# Designing a minibinder against a streptococcal DUF4314 protein

The target is a DUF4314 domain-containing protein from Streptococcus.

Target sequence: MNDKLLKRIKSSYPNGTRVRLVHMDDPHPVPVGTLGTVLDVDGIGSLLVSWDNGKVLMFSMALIKLKRS

Starting binder: SIEEEGEKVVNEVEKTGDFSKAIKKLKKIILENVKDPEKREEVKKDFKEIMKQFERYEKIGKKLSEKQKKELREAMAFKLRESYRYLVRKFLQ

Structure prediction before any mutation:
Amino acid sequence: MNDKLLKRIKSSYPNGTRVRLVHMDDPHPVPVGTLGTVLDVDGIGSLLVSWDNGKVLMFSMALIKLKRS
Amino acid sequence: SIEEEGEKVVNEVEKTGDFSKAIKKLKKIILENVKDPEKREEVKKDFKEIMKQFERYEKIGKKLSEKQKKELREAMAFKLRESYRYLVRKFLQ
């Protein structure tokens, strides 16, 4: 992931951002449409999300699509 | 092997929750196998960033319920394992 894209992701998903899961390529315990709160975006594009169903999971941005709510 | 040593550290931290200690142990394992001074400084820099990242996770954890803290600990262990495997490939292959 290039540095410009990473900076854009970090600025687009500051801590506390509300998001909705739109798509993920792998099997996961969070249904599409679930709402969550971004807790952190690391330096390689991984997101830590607290989902409203109680799960706290890390995802690579390469595997997930989110929509800001 | 270096992979086996790292797995032991990560498995232990899931039980103890002391990620600062685990990160320092992983750094030591890699540095014992890297002689080039420039590469050794890169290793130290990368582990400094990992430590900062995990300090943020610890702060986040203080605001979570006990169930969410358990989920976070598991996610942190997964992230540390991936980070270690990446650094082994970067510096030792």
């Amino acid at each position: 992931m290039n540095d410009k894209l990473l900076k854009r992701i970090k600025s687009s998903y500051p801590n506390g951002t509300r998001v909705r899961l739109v798509h993920m390529d792998d099997p996961h315990p969070v249904p599409v449409g679930t709402l969550g709160t971004v807790l952190d975006v690391d330096g390689i594009g991984s997101l830590l999300v607290s989902w409203d169903n109680g799960k706290v999971l890390m995802f690579s941005m390469a595997l997930i699509k989110l929509k800001r709510s | 092997s270096i992979e086996e040593e790292g797995e032991k550290v990560v498995n232990e931290v899931e039980k103890t929750g002391d990620f600062s200690k685990a990160i320092k142990k992983l750094k030591k394992i890699i540095l014992e196998n890297v002689k080039d001074p420039e590469k050794r400084e890169e290793v130290k820099k990368d582990f400094k960033e990992i430590m900062k990242q995990f300090e943020r996770y610890e702060k986040i954890g203080k605001k979570l319920s006990e169930k969410q803290k358990k989920e976070l600990r598991e996610a942190m262990a997964f992230k540390l394992r991936e980070s270690y495997r990446y650094l082994v490939r970067k510096f030792l292959q």

All structures and binding effects here are model predictions, and experiments might show something different.

## 1. Positions 13, 71 and 78

Do three binder edits, V to A at position 13, E to D at position 71 and F to N at position 78, improve binding, or are they a liability? They improve predicted binding, and this candidate becomes the incumbent, the design to beat.

The starting binder has no reliable placement on the target. Now D71, on helix 4, rests against the target's V56 and hydrogen-bonds to its backbone, while A13 and N78 make no lasting contact. The shorter acid may suit this strand, but the edits arrive together, so none can claim the credit.

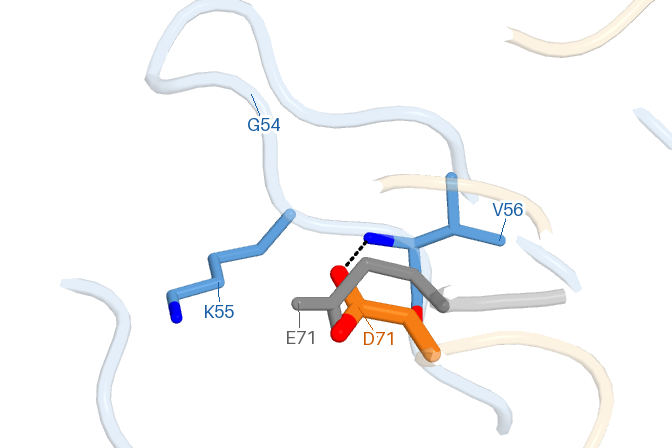
E to D at position 71 near target G54, K55 and V56, with the old side chain gray, the new one orange and target residues blue. In every panel, a dashed line is a polar contact in that particular model; the description keeps to bonds found in a majority of the models.

## 2. Positions 53 and 86

Is a candidate with Q to D at position 53 and Y to R at position 86 predicted to be the better binder? Yes, and it takes over as incumbent.

On helix 3, Q53 lies against the target's D42, and D53 puts a like charge there, which would ordinarily repel. R86 brushes the target's I44, where Y86 had no stable contact. These contacts do not explain the gain.

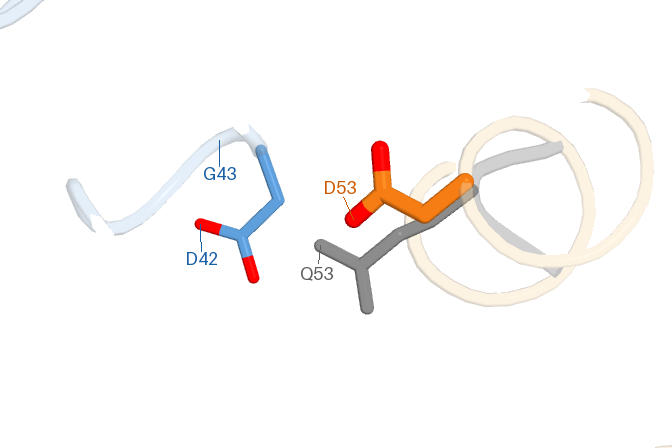
Q to D at position 53 near target D42 and G43.

## 3. Positions 17, 52 and 75

Do G to H at position 17, K to E at position 52 and A to V at position 75 weaken the interaction? No, the modelled interaction tightens, and all three carry forward.

H17 and E52 make no lasting target contact. On helix 4, A75 touches the target's M58, while V75 reaches L57 too. Filling this hydrophobic patch may outweigh the two hydrogen bonds lost, from binder Y57 to target D42 and from binder K79 to target S46.

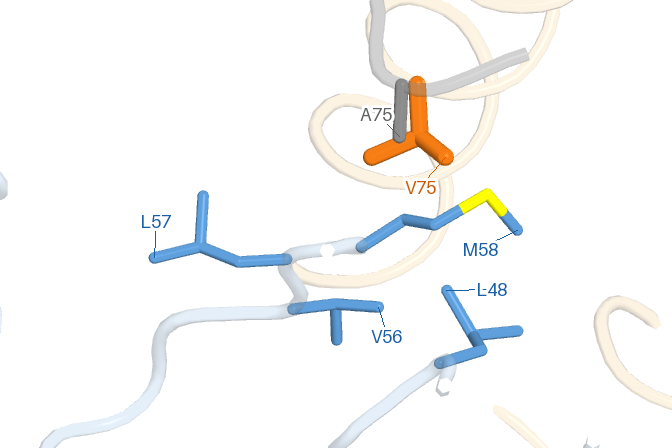
A to V at position 75 near target L48, V56, L57 and M58.

## 4. Positions 56, 60 and 71

Imagine a binder that differs from the incumbent only by R to Y at position 56, I to H at position 60 and D to L at position 71. How would its affinity compare? It is predicted to be far lower, so the incumbent stays.

No dependable binding arrangement remains. In the incumbent, R56 forms a salt bridge with the target's D40, and I60 nestles against target L39, D40 and L48. Tyrosine lacks the positive charge, histidine is more polar than isoleucine, and leucine cannot make D71's side-chain hydrogen bond. Any of these could matter.

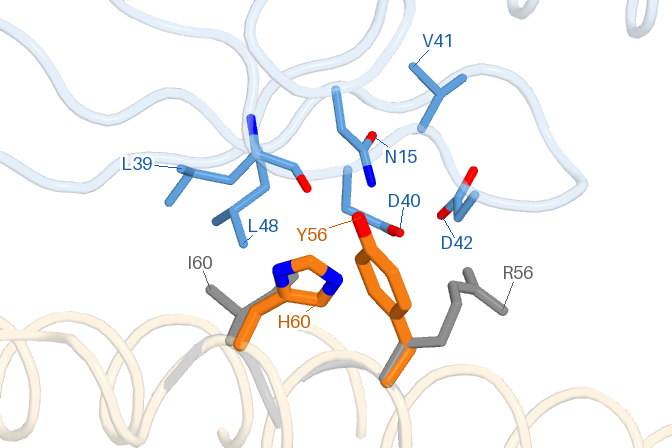
R to Y at position 56 and I to H at position 60, overlaid on the incumbent's pose near target L39, D40, D42 and L48.

## 5. Positions 41, 57 and 77

Do E to K at position 41, Y to M at position 57 and A to V at position 77 help binding or hinder it? The prediction is that they help, making this the new incumbent.

K41 and V77 have no steady partner on the target. Y57 sits against the target's M58, whereas M57 only grazes it and L48. Nearby, binder D53 gains contact with target D42 and a hydrogen bond to the backbone of target G43, and binder R56 settles against target D40. Losing the bulky ring may let helix 3 seat more closely.

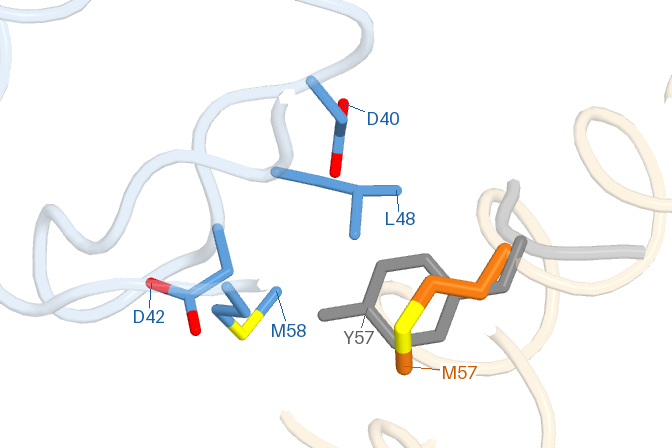
Y to M at position 57 near target D40, D42, L48 and M58.

## 6. Positions 66 and 69

Is a candidate with E to D at position 66 and K to R at position 69 predicted to bind better? No, it is comparable, and the edits are not kept.

Both preserve charge, and neither helix 4 position engages the target before or after.

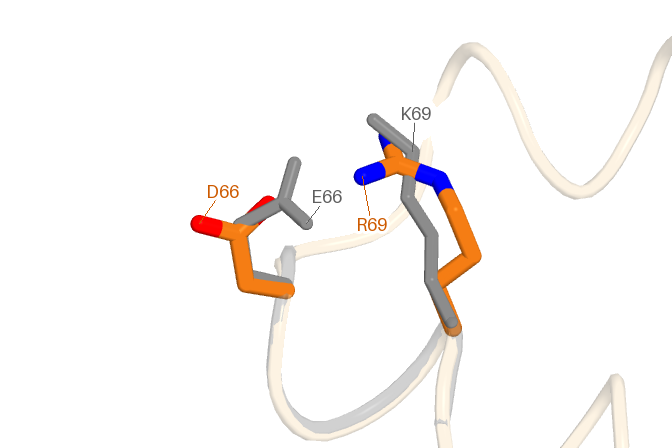
E to D at position 66 and K to R at position 69, with no target residue close enough to draw.

## 7. Positions 53, 72 and 75

Do D to M at position 53, L to W at position 72 and V to L at position 75 weaken the interaction? Yes, severely in the prediction, so they are discarded.

The candidate has no convincing placement. In the incumbent, L72 touches the target's L48, and V75 fits against target L48, L57 and M58. Larger side chains may overfill this patch, while methionine removes the polar group at position 53.

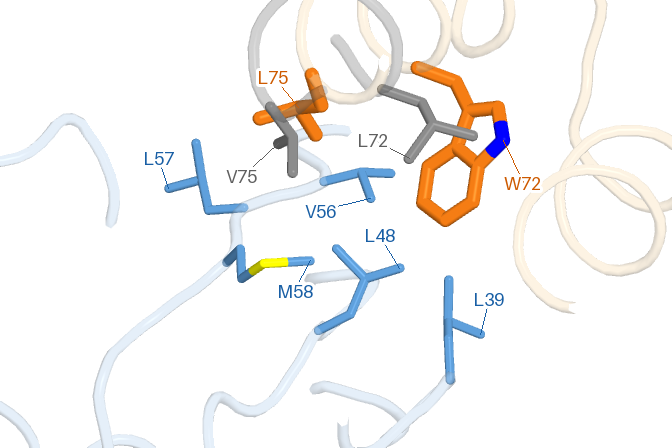
V to L at position 75 and L to W at position 72 near target L39, L48, V56, L57 and M58.

## 8. Positions 56, 71 and 79

Suppose the incumbent takes R to Y at position 56, D to L at position 71 and K to I at position 79. How would its affinity compare? Computed affinity is much lower, and the incumbent stands.

The complex no longer takes a reliable shape. Each edit removes a charge that forms a salt bridge: binder R56 with target D40, binder D71 with target K55, and binder K79 with target D42. Losing all three plausibly explains the result, without showing which matters most.

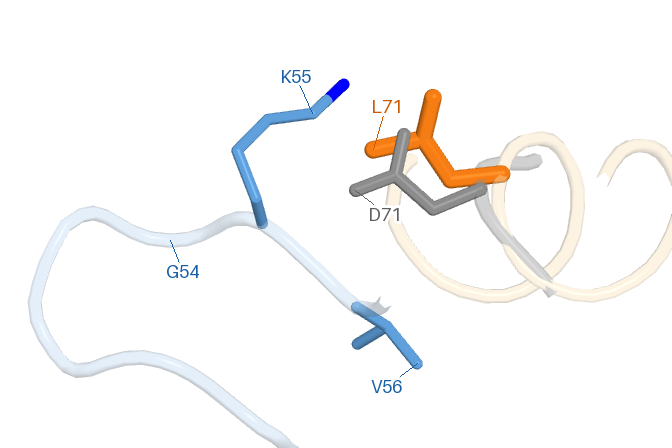
D to L at position 71, overlaid on the incumbent's pose near target G54, K55 and V56.

## 9. Positions 53, 64 and 68

Are D to E at position 53, L to I at position 64 and Q to E at position 68 an improvement or a liability? They are a large predicted liability and are dropped.

E53 keeps the hydrogen bond to the target's G43 backbone but no longer lies against D42. In the loop, I64 loses L64's faint touch on target L39. E68, like Q68, hydrogen-bonds to target S50 and rests on V56. Elsewhere, binder I60 loses target L48, while binder K79 gains packing against target D42. Such modest shifts do not readily explain so large a drop.

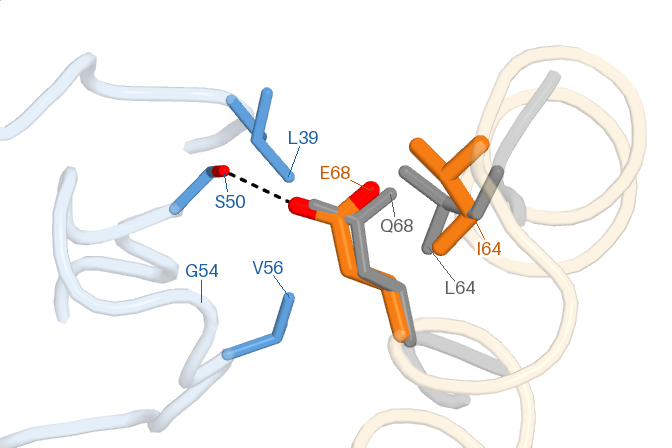
Q to E at position 68 and L to I at position 64 near target L39, S50, G54 and V56.

## 10. Positions 56, 71 and 86

Is the better predicted binder one with R to K at position 56, D to N at position 71 and R to K at position 86? No, it is far worse and is set aside.

Mild as the edits look, no trustworthy placement survives. Asparagine has aspartate's size but no charge to pair with the target's K55. Lysine stays positive but may not reproduce R56's hold on target D40. R86 only skims target I44, making it a less likely cause.

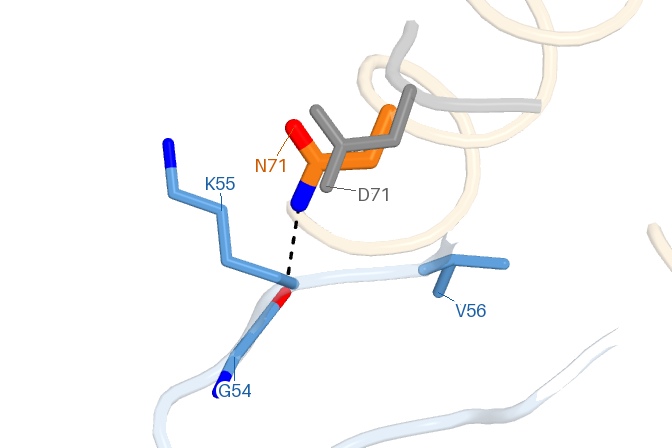
D to N at position 71 near target G54, K55 and V56.

## 11. Positions 64, 71 and 75

Do L to M at position 64, D to M at position 71 and V to F at position 75 loosen the interaction? Yes, it is predicted to be much weaker, and the incumbent remains.

The binder's position becomes uncertain. L64 has little contact to lose, but M71 cannot supply D71's salt bridge to target K55 or its hydrogen bond to the V56 backbone. Phenylalanine may also be too large for valine's place against target L48, L57 and M58.

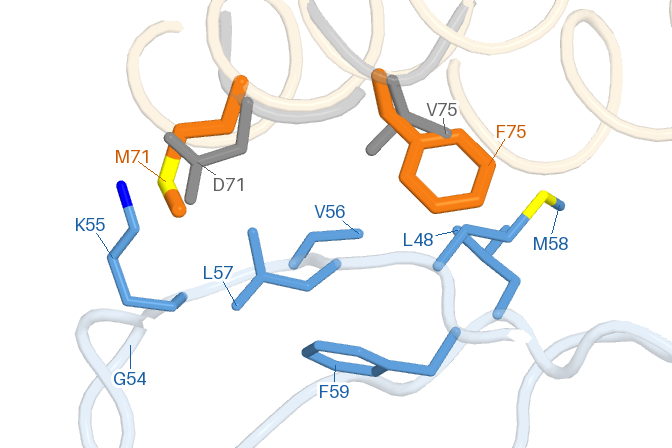
V to F at position 75 and D to M at position 71, overlaid on the incumbent's pose near target L48, K55, V56, L57 and M58.

## 12. Positions 11 and 85

Picture the incumbent with N to K at position 11 and R to L at position 85. How would its affinity compare? Predicted affinity is roughly unchanged, and neither edit is adopted.

These positions, on helices 1 and 4, make no persistent target contact in either design, which probably explains their tolerance.

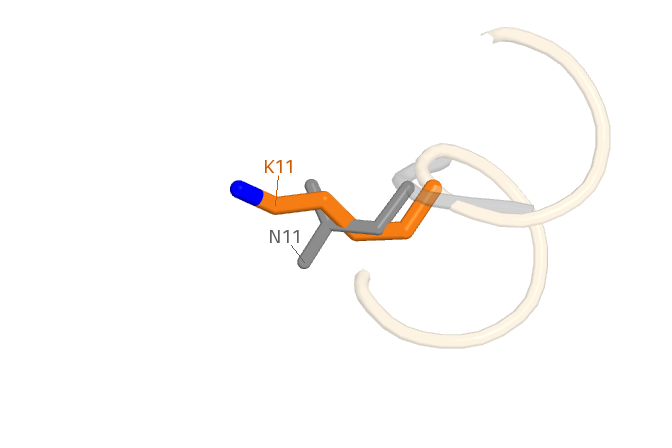
N to K at position 11, with no target residue close enough to draw.

## 13. Positions 56, 60 and 75

Do R to A at position 56, I to N at position 60 and V to R at position 75 improve binding or harm it? They harm predicted binding greatly and go no further.

No credible docking remains. Alanine gives up the salt bridge to target D40, while asparagine and arginine put polar or charged groups where I60 and V75 meet the target's hydrophobic side chains around L48. Burying such groups without partners is usually costly.

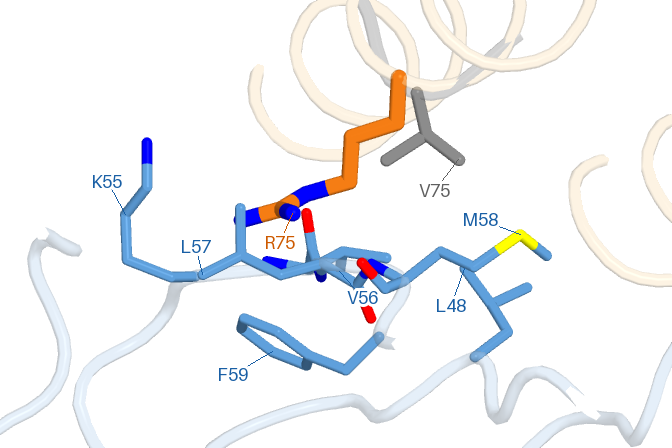
V to R at position 75, overlaid on the incumbent's pose near target L48, V56, L57 and M58.

## 14. Positions 53, 71 and 86

Is a candidate with D to Q at position 53, D to E at position 71 and R to Y at position 86 predicted to bind better? No, it is far worse, and the incumbent holds.

All three edits restore starting residues, and the placement is again unreliable. Q53 and Y86 allowed a defined complex in the first candidate, so suspicion falls on E71. It keeps the charge, but its extra length may spoil the fit to target K55 and V56. This remains an inference, since it is never changed alone.

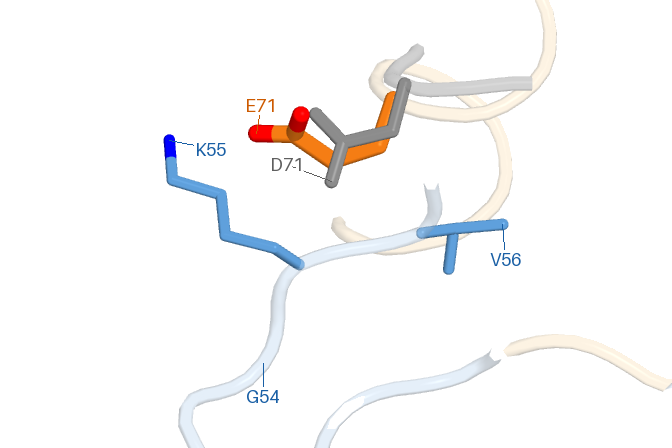
D to E at position 71 near target G54, K55 and V56.

## 15. Positions 53, 64 and 79

Do D to Y at position 53, L to T at position 64 and K to L at position 79 weaken the interaction? Yes, the computed interaction is far weaker, and they are left behind.

The binder finds no well-defined seat. Leucine might mimic K79's packing against target M58, but not its salt bridge to D42. Tyrosine may crowd the spot where D53 meets target D42 and G43, while L64 offers only slight contact with target L39.

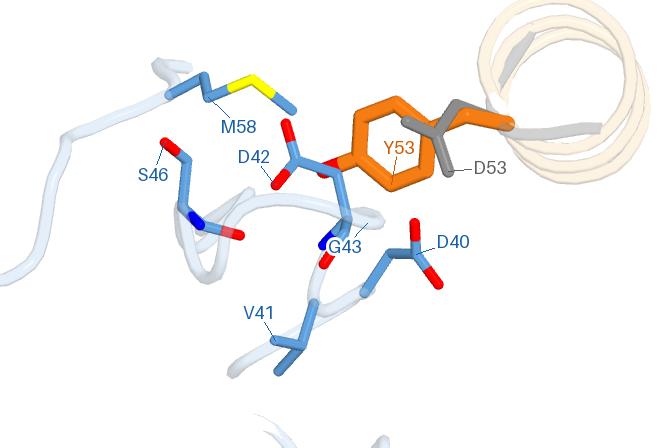
D to Y at position 53, overlaid on the incumbent's pose near target D40, D42, G43 and S46.

## 16. Positions 67 and 90

Imagine changing only K to N at position 67 and K to E at position 90. How would affinity compare? It is expected to be about the same, so the incumbent is retained.

Neither helix 4 position has a stable target contact before or after, so even a charge reversal seems to matter little.

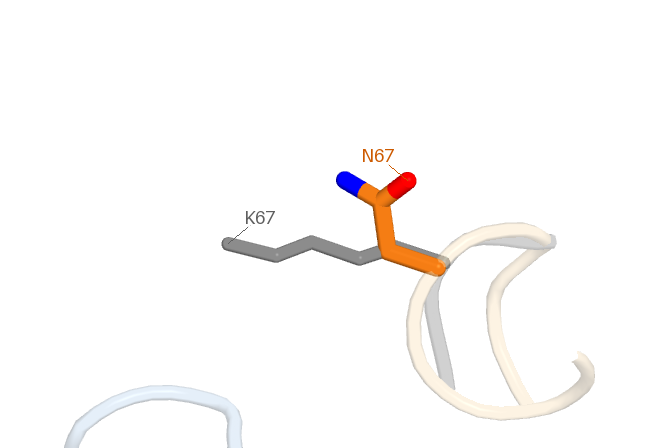
K to N at position 67, with no target residue close enough to draw.

## 17. Positions 20 and 67

Do S to K at position 20 and K to N at position 67 improve binding, or are they a liability? Neither; they are neutral in the prediction and are not kept.

Position 20, on helix 2, resembles position 67: neither the old nor the new side chain holds on to the target.

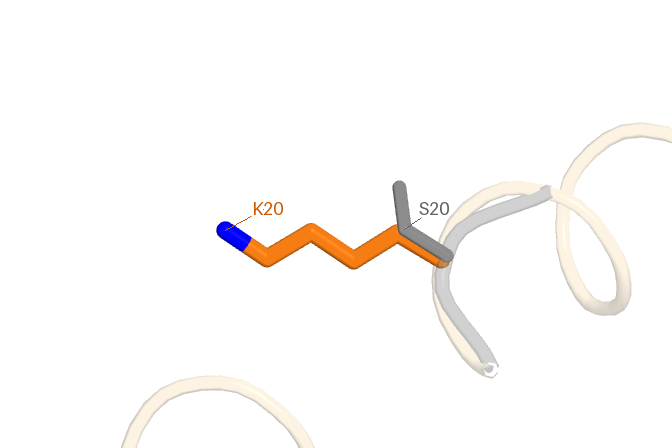
S to K at position 20, with no target residue close enough to draw.

## What the predictions favor

The best design is candidate 5, which also carries the edits of candidates 1, 2 and 3. It has a confidently modelled interface and is predicted to bind far better than the start.

Final binder: SIEEEGEKVVNEAEKTHDFSKAIKKLKKIILENVKDPEKRKEVKKDFKEIMEDFERMEKIGKKLSEKQKKDLREVMVNKLRESYRRLVRKFLQ

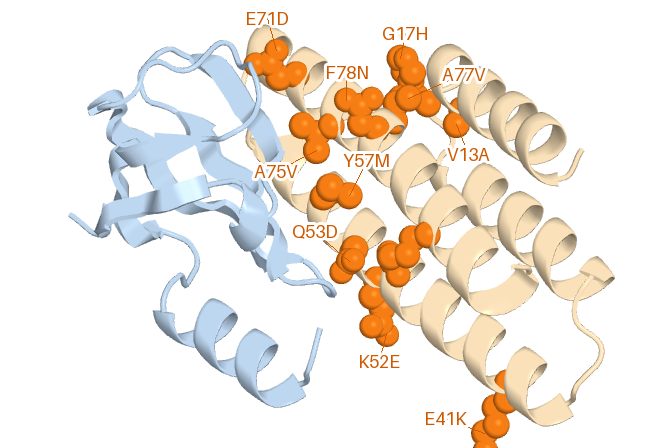
The whole final complex, with the target pale blue, the binder pale orange and side chains that differ from the start as orange spheres.

The predictions favor a compact hydrophobic center on binder helices 3 and 4. I60 covers target L39 and L48, L72 also meets L48, and V75 fits against L48, L57 and M58.

Around this center, they favor matched charges and hydrogen bonds. Binder R56 and K79 pair with target D40 and D42. A short acid at position 71 reaches both target K55 and the V56 backbone, and neutral Q68 bonds to target S50. Aspartate at position 53 bonds to the target's G43 backbone despite the like charge of D42 nearby.

Because edits always come in groups, these individual roles are inferred. Still, the predictions argue against removing the paired charges, lengthening the side chains at 53 and 71, enlarging those at 72 and 75, or making the hydrophobic center polar.